# Reshaping an antibody Fv against a DUF4224 protein

The target, a DUF4224 domain-containing protein from Betaproteobacteria: MFLTPDEIAKLTGRKVRRLQVEQLRTMGIPFYVNAVGRPVVVRSILESKKEPAQPRERWQPKVLRTA

The starting Fv: VH: QVQLVQSGSELKKPGASVKVSCKASGYTLTKYAIHWVRQAPGQGLEWMGWIFDYESESTYADDFKGRFVFSLDTSVSTAYLQISSLKAEDTAVYYCARFLFNDPEKDYWGQGTLVTVSS VL: DIVMTQSPLSLPVTPGEPASISCKSSQSLYNEFFKINLLAWYLQKPGQSPQLLIYWASNRASGVPDRFSGSGSGTDFTLKISRVEAEDVGVYYCKQNYGSIAFGQGTKLEIK

Predicted complex (target, then binder):
């Protein structure tokens, strides 16, 4: 899922496409540029890293060795 | 692990040029901008701007438009700061840095490069 | 350009006593998308590169002792040290990245 154009404007505080790109680079936010030259930000990239949910385990046994 | 390792100190005369290097390891240099920060002796930190890989795209703070040029050599994962027509007031420690918004705890700074300009 | 103003510029402290540093910005640092303030605090110990203490105004970086705390919003921000220790000596900087990056002038904390 991508940020909407309005969300990118709020994120960067800029309305102009080139200035949005500059600010994303200044902040260190990963983004892509689409075919028409607009910045595209994947929403999940902006998720907190504080305590990601554990990946869902399958019903299979865990790895057997400890070491 | 991510490291930014800078070239050694430089002693220069006014009017000369200097080129400071900043070698990145532990991540892909082209993924994030490399920032440059100046600190004159006994003074505070001054943000100079950044360079990003795509065709040497750069942004310079107003006070650093002119004699200060950022460049990259991605084949050796190294960013450069070149200062031409050196003046005594260019005497400072120059840092390279990488800032990451979605994990801001992982700011990475080079160790700094002292450039001394004296007659 | 956003101007960052720190006070005091020099802060002599008796060991074990609290310390407080102010940082004011010429415009709001509040980001409407994240609903956070884009303000960080750094400590530069003698002879070292700056190290991050606080990000987003109030979040302690990993490994930073809990005697350090940040607060404030909009244009007014404060870094507090509840009980100063000898290892806290150095220069403290606030930094904003709401616009082009800018640092405060620095506050030199020293033991008297």
């Amino acid at each position: 899922m991508f940020l909407t154009p309005d969300e990118i404007a709020k994120l960067t505080g800029r309305k102009v496409r080139r200035l949005q790109v500059e600010q994303l680079r200044t902040m260190g936010i990963p983004f892509y540029v689409n075919a028409v030259g607009r910045p595209v930000v994947v929403r999940s990239i902006l998720e907190s890293k504080k305590e990601p949910a554990q990946p869902r385990e399958r019903w299979q046994p865990k790895v057997l060795r400890t070491a | 692990q991510v490291q930014l390792v800078q070239s050694g100190s430089e002693l220069k005369k006014p009017g000369a040029s200097v080129k400071v290097s900043c070698k990145a390891s532990g991540y892909t240099l082209t993924k994030y901008a490399i920032h440059w920060v100046r600190q004159a002796p006994g003074q505070g930190l001054e943000w100079m701007g950044w360079i990003f890989d795509y065709e040497s795209e750069s942004t310079y703070a107003d006070d650093f438009k002119g004699r200060f040029v950022f460049s990259l050599d991605t084949s050796v994962s190294t960013a450069y700061l070149q200062i031409s027509s050196l003046k005594a007031e260019d005497t400072a420690v120059y840092y390279c840095a990488r800032f990451l918004f979605n994990d801001p705890e992982k700011d990475y700074w080079g160790q700094g490069t002292l450039v001394t300009v004296s007659s | 350009d956003i101007v960052m103003t720190q006070s005091p510029l020099s802060l002599p402290v008796t060991p074990g006593e609290p310390a407080s540093i102010s940082c004011k910005s010429s415009q709001s640092l509040y980001n409407e998308f994240f609903k956070i303030n884009l303000l960080a605090w750094y400590l530069q110990k003698p002879g070292q590169s700056p190290q991050l203490l606080i990000y987003w105004a109030s979040n302690r970086a990993s490994g930073v002792p809990d005697r350090f705390s940040g607060s404030g919003s909009g244009t007014d921000f404060t870094l507090k040290i509840s009980r100063v220790e000898a290892e806290d000596v150095g220069v403290y900087y606030c930094k904003q990245n709401y616009g082009s990056i800018a640092f405060g002038q620095g506050t030199k904390l020293e033991i008297k």

The antibody sits on a largely helical site. Heavy-chain loops cover the target's Glu22 to Pro30, while light-chain loops meet Gln23 and a greasy patch around Leu11 and Leu46. Numbering is sequential along each chain. Every structure and outcome here is a model's prediction, untested by experiment.

## Round 1: heavy-chain p.Tyr32Gly, light-chain p.Phe34Asn

Heavy-chain Tyr32 rests on the target's Gly28 and Pro30, and light-chain Phe34 on Leu11 and Leu46. With glycine and asparagine there, the predicted interface is less stable than the starting one. No reliable pose emerges, perhaps because two aromatic contacts go at once.

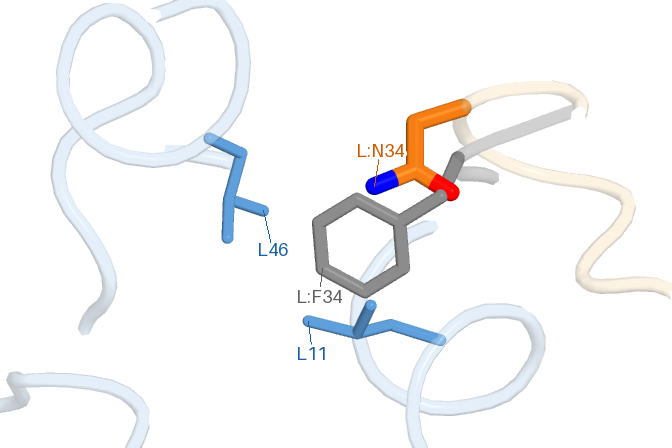
Light-chain p.Phe34Asn by Leu11 and Leu46, with the old side chain gray, the new orange and target residues blue. Throughout, dashed lines are the polar contacts of just the one model drawn; the text goes by what most predictions agree on, which may be fewer bonds.

## Round 2: heavy-chain p.Tyr32Asp, light-chain p.Tyr98Gly

Tyr32's partners are again Gly28 and Pro30; light-chain Tyr98 hydrogen-bonds through its backbone to the target's Gln23. This pair is flagged as probably looser than the incumbent, our best design so far. Asp32 finds no steady partner and Gly98 only grazes Gln23. The binder shifts, bringing Phe34 onto Ile29 but breaking heavy-chain Phe101's backbone bond to Met27. Either change could be responsible.

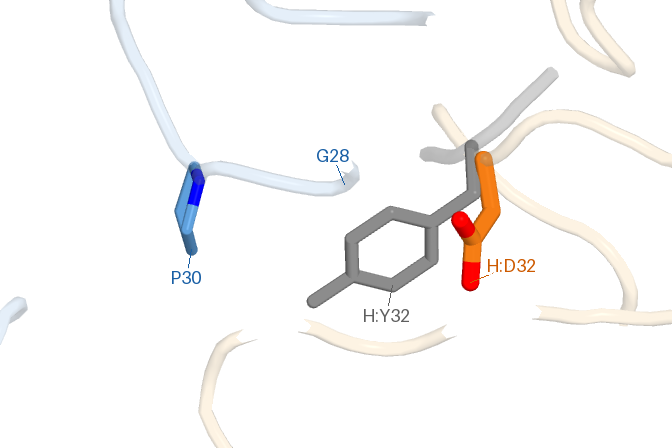
Heavy-chain p.Tyr32Asp with the target's Gly28 and Pro30.

## Round 3: light-chain p.Gly99Arg

Gly99 offers the target's Gln23 a backbone hydrogen bond. It would seem that arginine leaves predicted affinity higher, and it is carried forward. Arg99 bonds to the target's Gly13 backbone and lies against Arg14, while neighbouring Ser100 picks up a backbone bond to Gln23. Arginines can stack despite their like charges, and the added contacts presumably outweigh the repulsion.

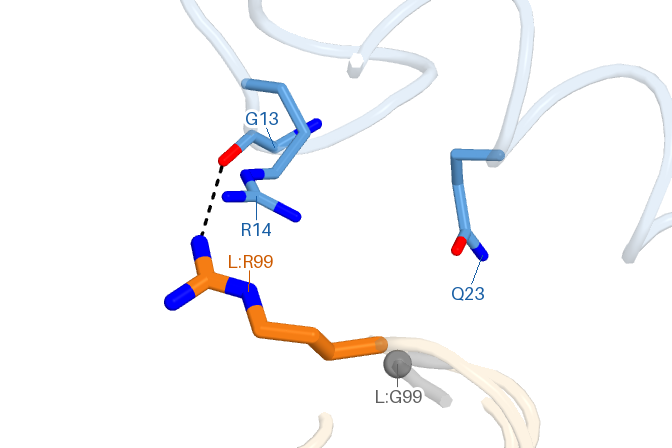
Light-chain p.Gly99Arg with the target's Gly13, Arg14 and Gln23.

## Round 4: light-chain p.Ser100Thr

Ser100 now bonds to the target's Gln23. The threonine variant is no different from the incumbent in modelled binding, so serine stays. The bond persists, and being made by the backbone, it probably cares little about an extra methyl.

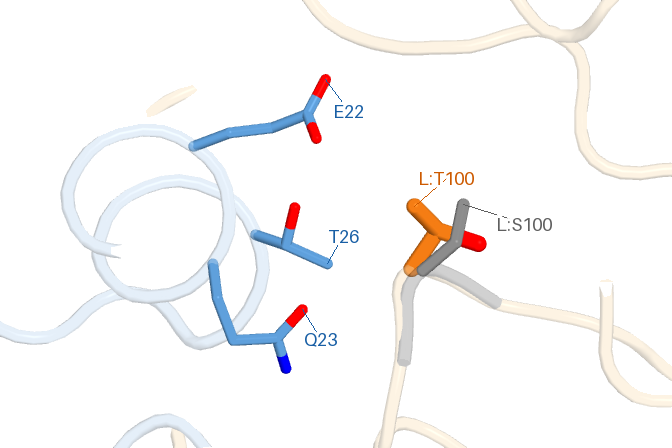
Light-chain p.Ser100Thr with the target's Glu22, Gln23 and Thr26.

## Round 5: heavy-chain p.Lys31His/p.Ala33Asn, light-chain p.Tyr30Val/p.Ser58Asn

Of these four, only heavy-chain Ala33 reaches the target, brushing Arg25. Predicted binding stays put, and so does the incumbent. Yet His31 meets Ala53 and makes a backbone bond with Gln54, Asn33 bonds to Arg25's backbone, and Tyr32 gains Pro52; the light-chain pair stays clear. New hydrogen bonds may merely repay the cost of displacing water.

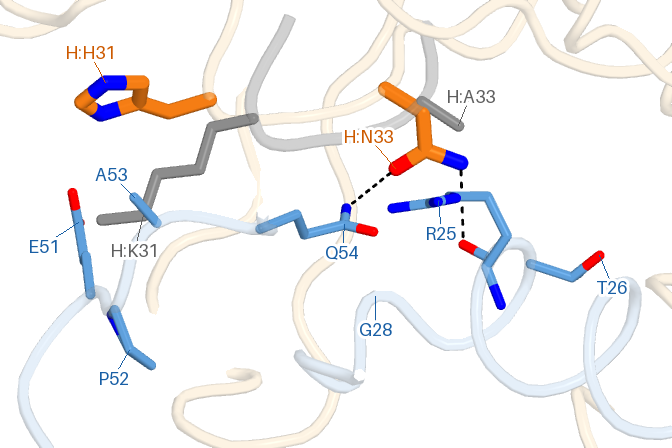
Heavy-chain p.Lys31His/p.Ala33Asn with the target's Arg25, Ala53 and Gln54.

## Round 6: heavy-chain p.Tyr27Val/p.Tyr32Trp/p.Asn102Arg, light-chain p.Ile101Leu

Heavy-chain Tyr27 has no steady partner, Tyr32 covers the target's Gly28 and Pro30, and Asn102 bonds to Ile45's backbone; light-chain Ile101 sits on Thr26. The model suggests these changes leave the binder holding on less tightly. Val27 stays clear, Trp32 moves to Glu51, Arg102 bonds to the Leu46 and Ser48 backbones, and Leu101 keeps Thr26. Leaving Gly28 and Pro30 may hurt, but no change is isolated.

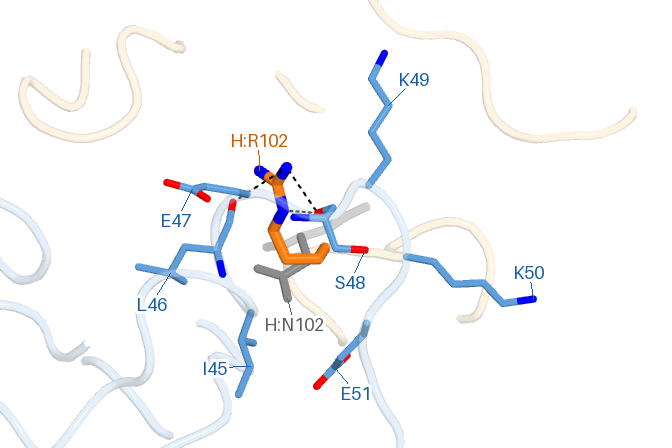
Heavy-chain p.Asn102Arg with the target's Ile45, Leu46 and Ser48.

## Round 7: heavy-chain p.Thr30Asn/p.Tyr32Asn/p.Ala33Trp/p.Asp103Gln

Tyr32 lies on the target's Gly28 and Pro30, Ala33 and Asp103 skim Arg25 and Lys49 respectively, and Thr30 has no steady contact. The modelled interface after these changes is much less stable. Trp33 presses on Arg25 and Gly28, while the other replacements make glancing contacts at most. The pose moves, bringing heavy-chain Tyr54 and Glu55 onto the target's Arg58. Tryptophan's bulk, with Tyr32 gone, may force a poorer fit.

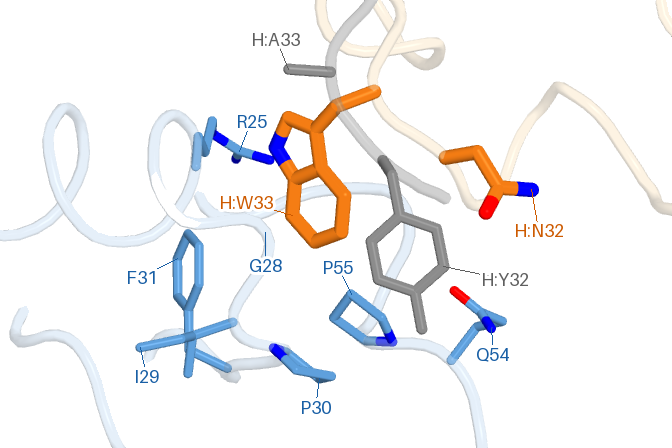
Heavy-chain p.Ala33Trp/p.Tyr32Asn with the target's Arg25, Gly28, Pro30 and Gln54.

## Round 8: heavy-chain p.Lys31Thr/p.Asn102Ser

Lys31 lacks a steady partner; Asn102 bonds to the target's Ile45 backbone. This pair is predicted to be indistinguishable from the incumbent, which stands. Thr31 brushes Gln54 and Ser102 brushes Pro52, so the lost Ile45 bond seems dispensable.

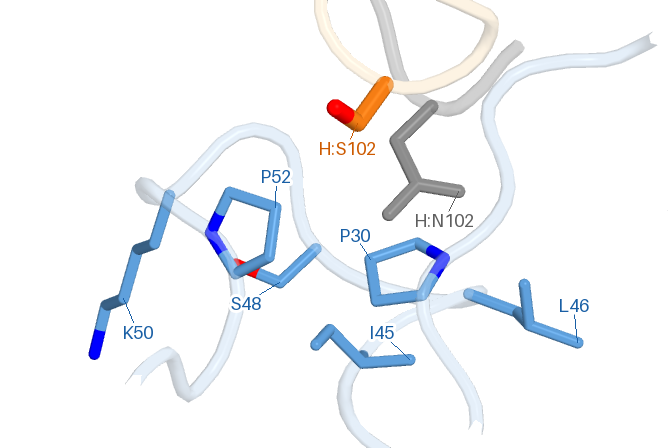
Heavy-chain p.Asn102Ser with the target's Ile45, Ser48 and Pro52.

## Round 9: heavy-chain p.Thr30Ser/p.Leu100Lys

Thr30 stands off the target, and Leu100 just reaches its Met27 and Gly28. These changes appear to leave computed affinity where it was, and neither is kept. Ser30 stays clear, Lys100 additionally grazes Lys50 and Glu51, and Asn102 gains Leu46 and a bond to Ser48's backbone. Such marginal contacts probably count for little.

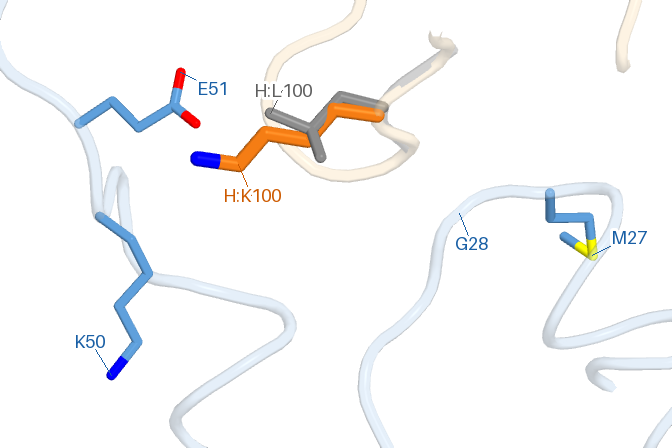
Heavy-chain p.Leu100Lys with the target's Met27, Gly28, Lys50 and Glu51, the earlier binder superposed on the variant's pose.

## Round 10: heavy-chain p.Tyr32Gly, light-chain p.Asn31Leu/p.Tyr98Arg/p.Ile101Lys

Besides Tyr32 on the target's Gly28 and Pro30, this involves light-chain Asn31, bonded to Leu11's backbone, Tyr98, bonded to Gln23, and Ile101, on Thr26. The variant is predicted to be a far weaker binder than the incumbent, and cannot be placed with confidence. Leucine's side chain cannot hydrogen-bond, and burying lysine is costly, but the blame cannot be divided.

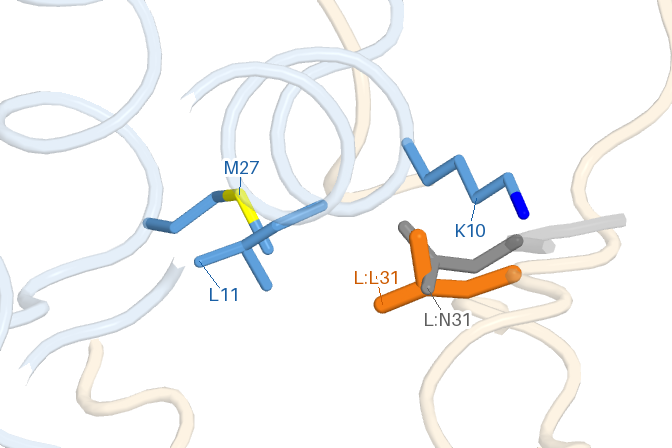
Light-chain p.Asn31Leu with the target's Lys10, Leu11 and Met27, the variant superposed on the earlier pose.

## Round 11: light-chain p.Phe34Met/p.Ile101Ser

Phe34 contacts the target's Leu11 and Leu46, and Ile101 its Thr26. Predicted binding goes down. Met34 keeps both leucines, but Ser101 scarcely reaches Thr26, and in the shifted pose Leu46 meets heavy-chain Phe101 while losing light-chain Phe33. I suspect the thinner cover on Thr26, though methionine may contribute.

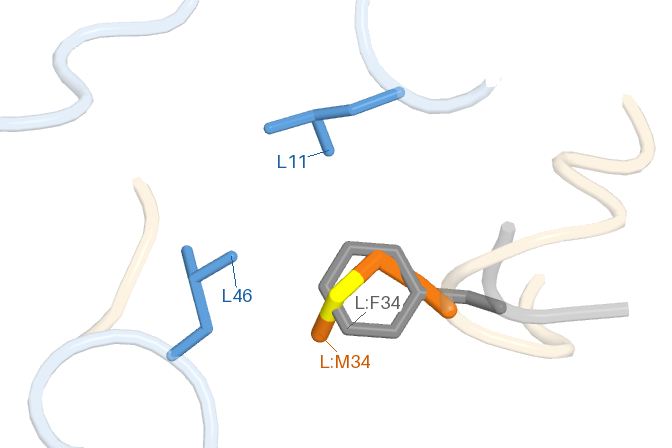
Light-chain p.Phe34Met with the target's Leu11 and Leu46.

## Round 12: heavy-chain p.Lys31Asn/p.Phe99Lys/p.Phe101Ser/p.Asn102Asp

Phe101 lies on the target's Met27 and Ile29, with a backbone bond to Met27. Phe99 skims Met27 and Gly28, Asn102 bonds to Ile45, and Lys31 is free. In the model, these changes leave the binder gripping far less tightly, with no dependable pose. Trading two CDR-H3 rings for polar groups plausibly strips the target's hydrophobic surface of its partner.

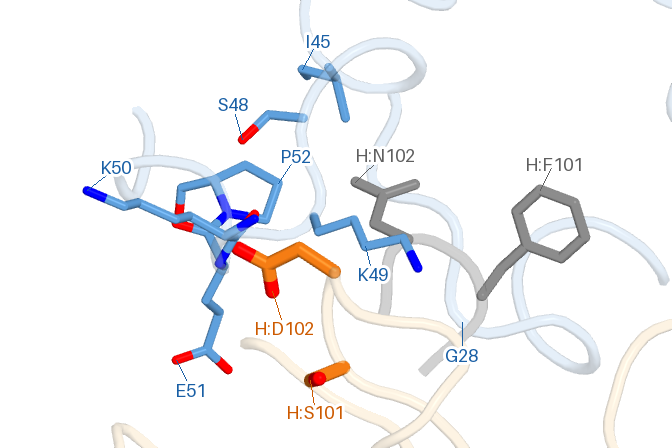
Heavy-chain p.Asn102Asp/p.Phe101Ser with the target's Gly28, Ile45 and Lys49, the variant superposed on the earlier pose.

## Round 13: light-chain p.Tyr55Ile

Framework Tyr55 makes no steady target contact. With isoleucine, the computed interface is less stable. Ile55 makes none either, yet the pose shifts. Contacts do not explain this; the tyrosine may support nearby loops.

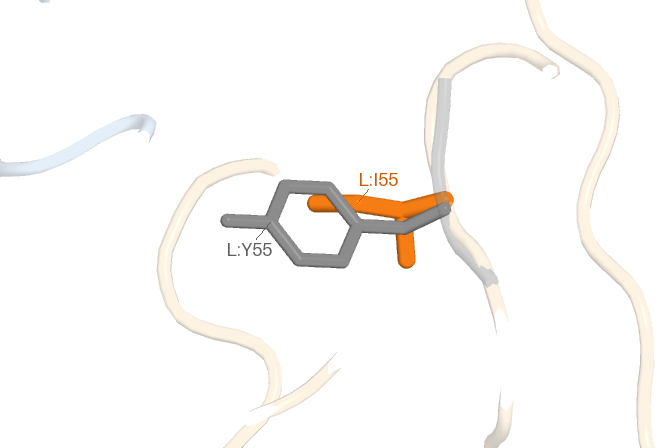
Light-chain p.Tyr55Ile, the earlier binder superposed on the variant's pose, with no target residue near enough to draw.

## Round 14: heavy-chain p.Phe52Tyr, light-chain p.Phe34Leu

Heavy-chain Phe52 touches the target's Arg25 and Ala67; light-chain Phe34 touches Leu11 and Leu46. This pair is predicted to bind more tightly and becomes the incumbent. Tyr52 keeps Arg25 alone, Leu34 keeps both leucines, and a shift brings heavy-chain Phe101 onto Leu46. Compact leucine may seat the binder better, although the same Phe101 contact accompanied round 11's loss and Tyr52 could equally deserve credit.

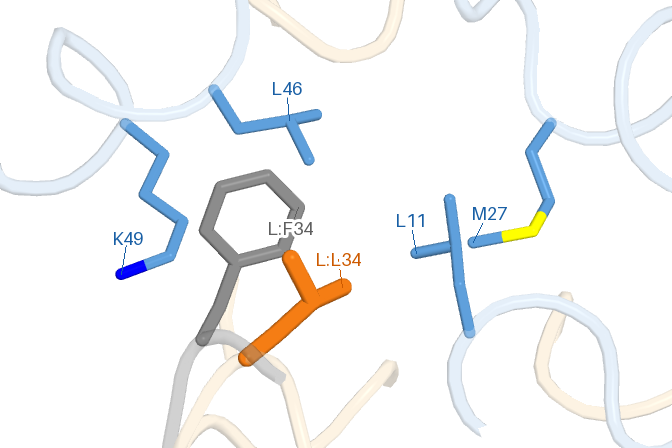
Light-chain p.Phe34Leu with the target's Leu11, Met27 and Leu46, the earlier binder superposed on the variant's pose.

## Round 15: heavy-chain p.Phe101Tyr/p.Lys106Ser, light-chain p.Tyr98Ser/p.Ser100Gly

Heavy-chain Phe101 now covers the target's Ile29 and Leu46, with backbone bonds to Met27 and Gly28; Lys106 has no steady partner. Light-chain Tyr98 and Ser100 bond through their backbones to Gln23. It would seem that predicted affinity ends up higher, and all four changes are kept. The pose shifts, but the replacements preserve those contacts, leaving the gain unexplained.

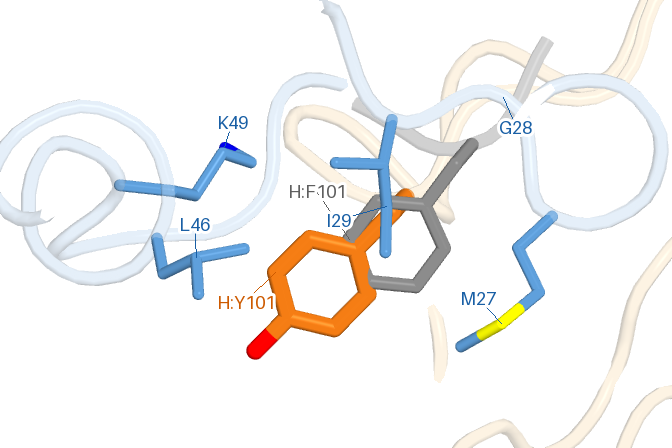
Heavy-chain p.Phe101Tyr with the target's Met27, Gly28, Ile29 and Leu46.

## What the target wants

The best design combines rounds 3, 14 and 15: VH: QVQLVQSGSELKKPGASVKVSCKASGYTLTKYAIHWVRQAPGQGLEWMGWIYDYESESTYADDFKGRFVFSLDTSVSTAYLQISSLKAEDTAVYYCARFLYNDPESDYWGQGTLVTVSS VL: DIVMTQSPLSLPVTPGEPASISCKSSQSLYNEFLKINLLAWYLQKPGQSPQLLIYWASNRASGVPDRFSGSGSGTDFTLKISRVEAEDVGVYYCKQNSRGIAFGQGTKLEIK

It is predicted to bind far better than the starting Fv, with moderate confidence in the interface.

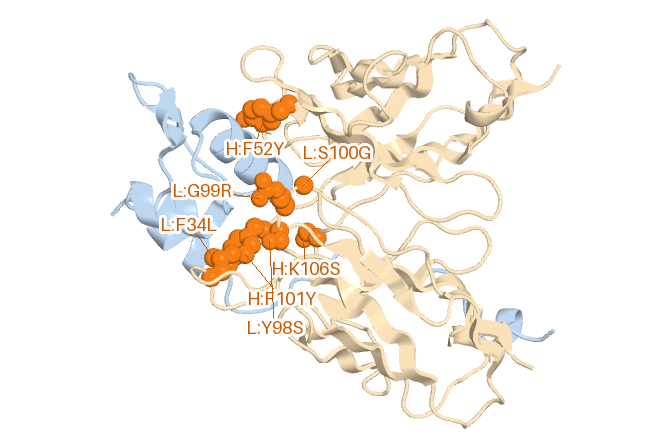
The final complex, target pale blue and binder pale orange, with side chains that differ from the start as orange spheres.

The predictions favor hydrophobic cover for the target's Leu11, Ile29 and Leu46: light-chain Phe33 and Leu34, and an aromatic at heavy-chain 101 whose backbone pairs with Met27 and Gly28. Light-chain Asn31 adds a bond to Leu11's backbone. Around Glu22, Arg25 and Thr26 sit heavy-chain His35, Trp50, Tyr52, Thr59 and the salt-bridging Glu57, with light-chain Ile101 on Thr26. Gln23 takes backbone bonds from light-chain 97, 98 and 100, so some side-chain variation is tolerated there. Arginine at light-chain 99, against the target's Arg14, is the only gain isolated to one change.

The predictions argue against polar replacements at the hydrophobic contacts and against light-chain p.Tyr55Ile. Every variant replacing heavy-chain Tyr32 also fares worse, though never tested alone, and that residue is not among the final contacts. Extra contacts toward the target's Lys50 to Gln54 bring no predicted benefit.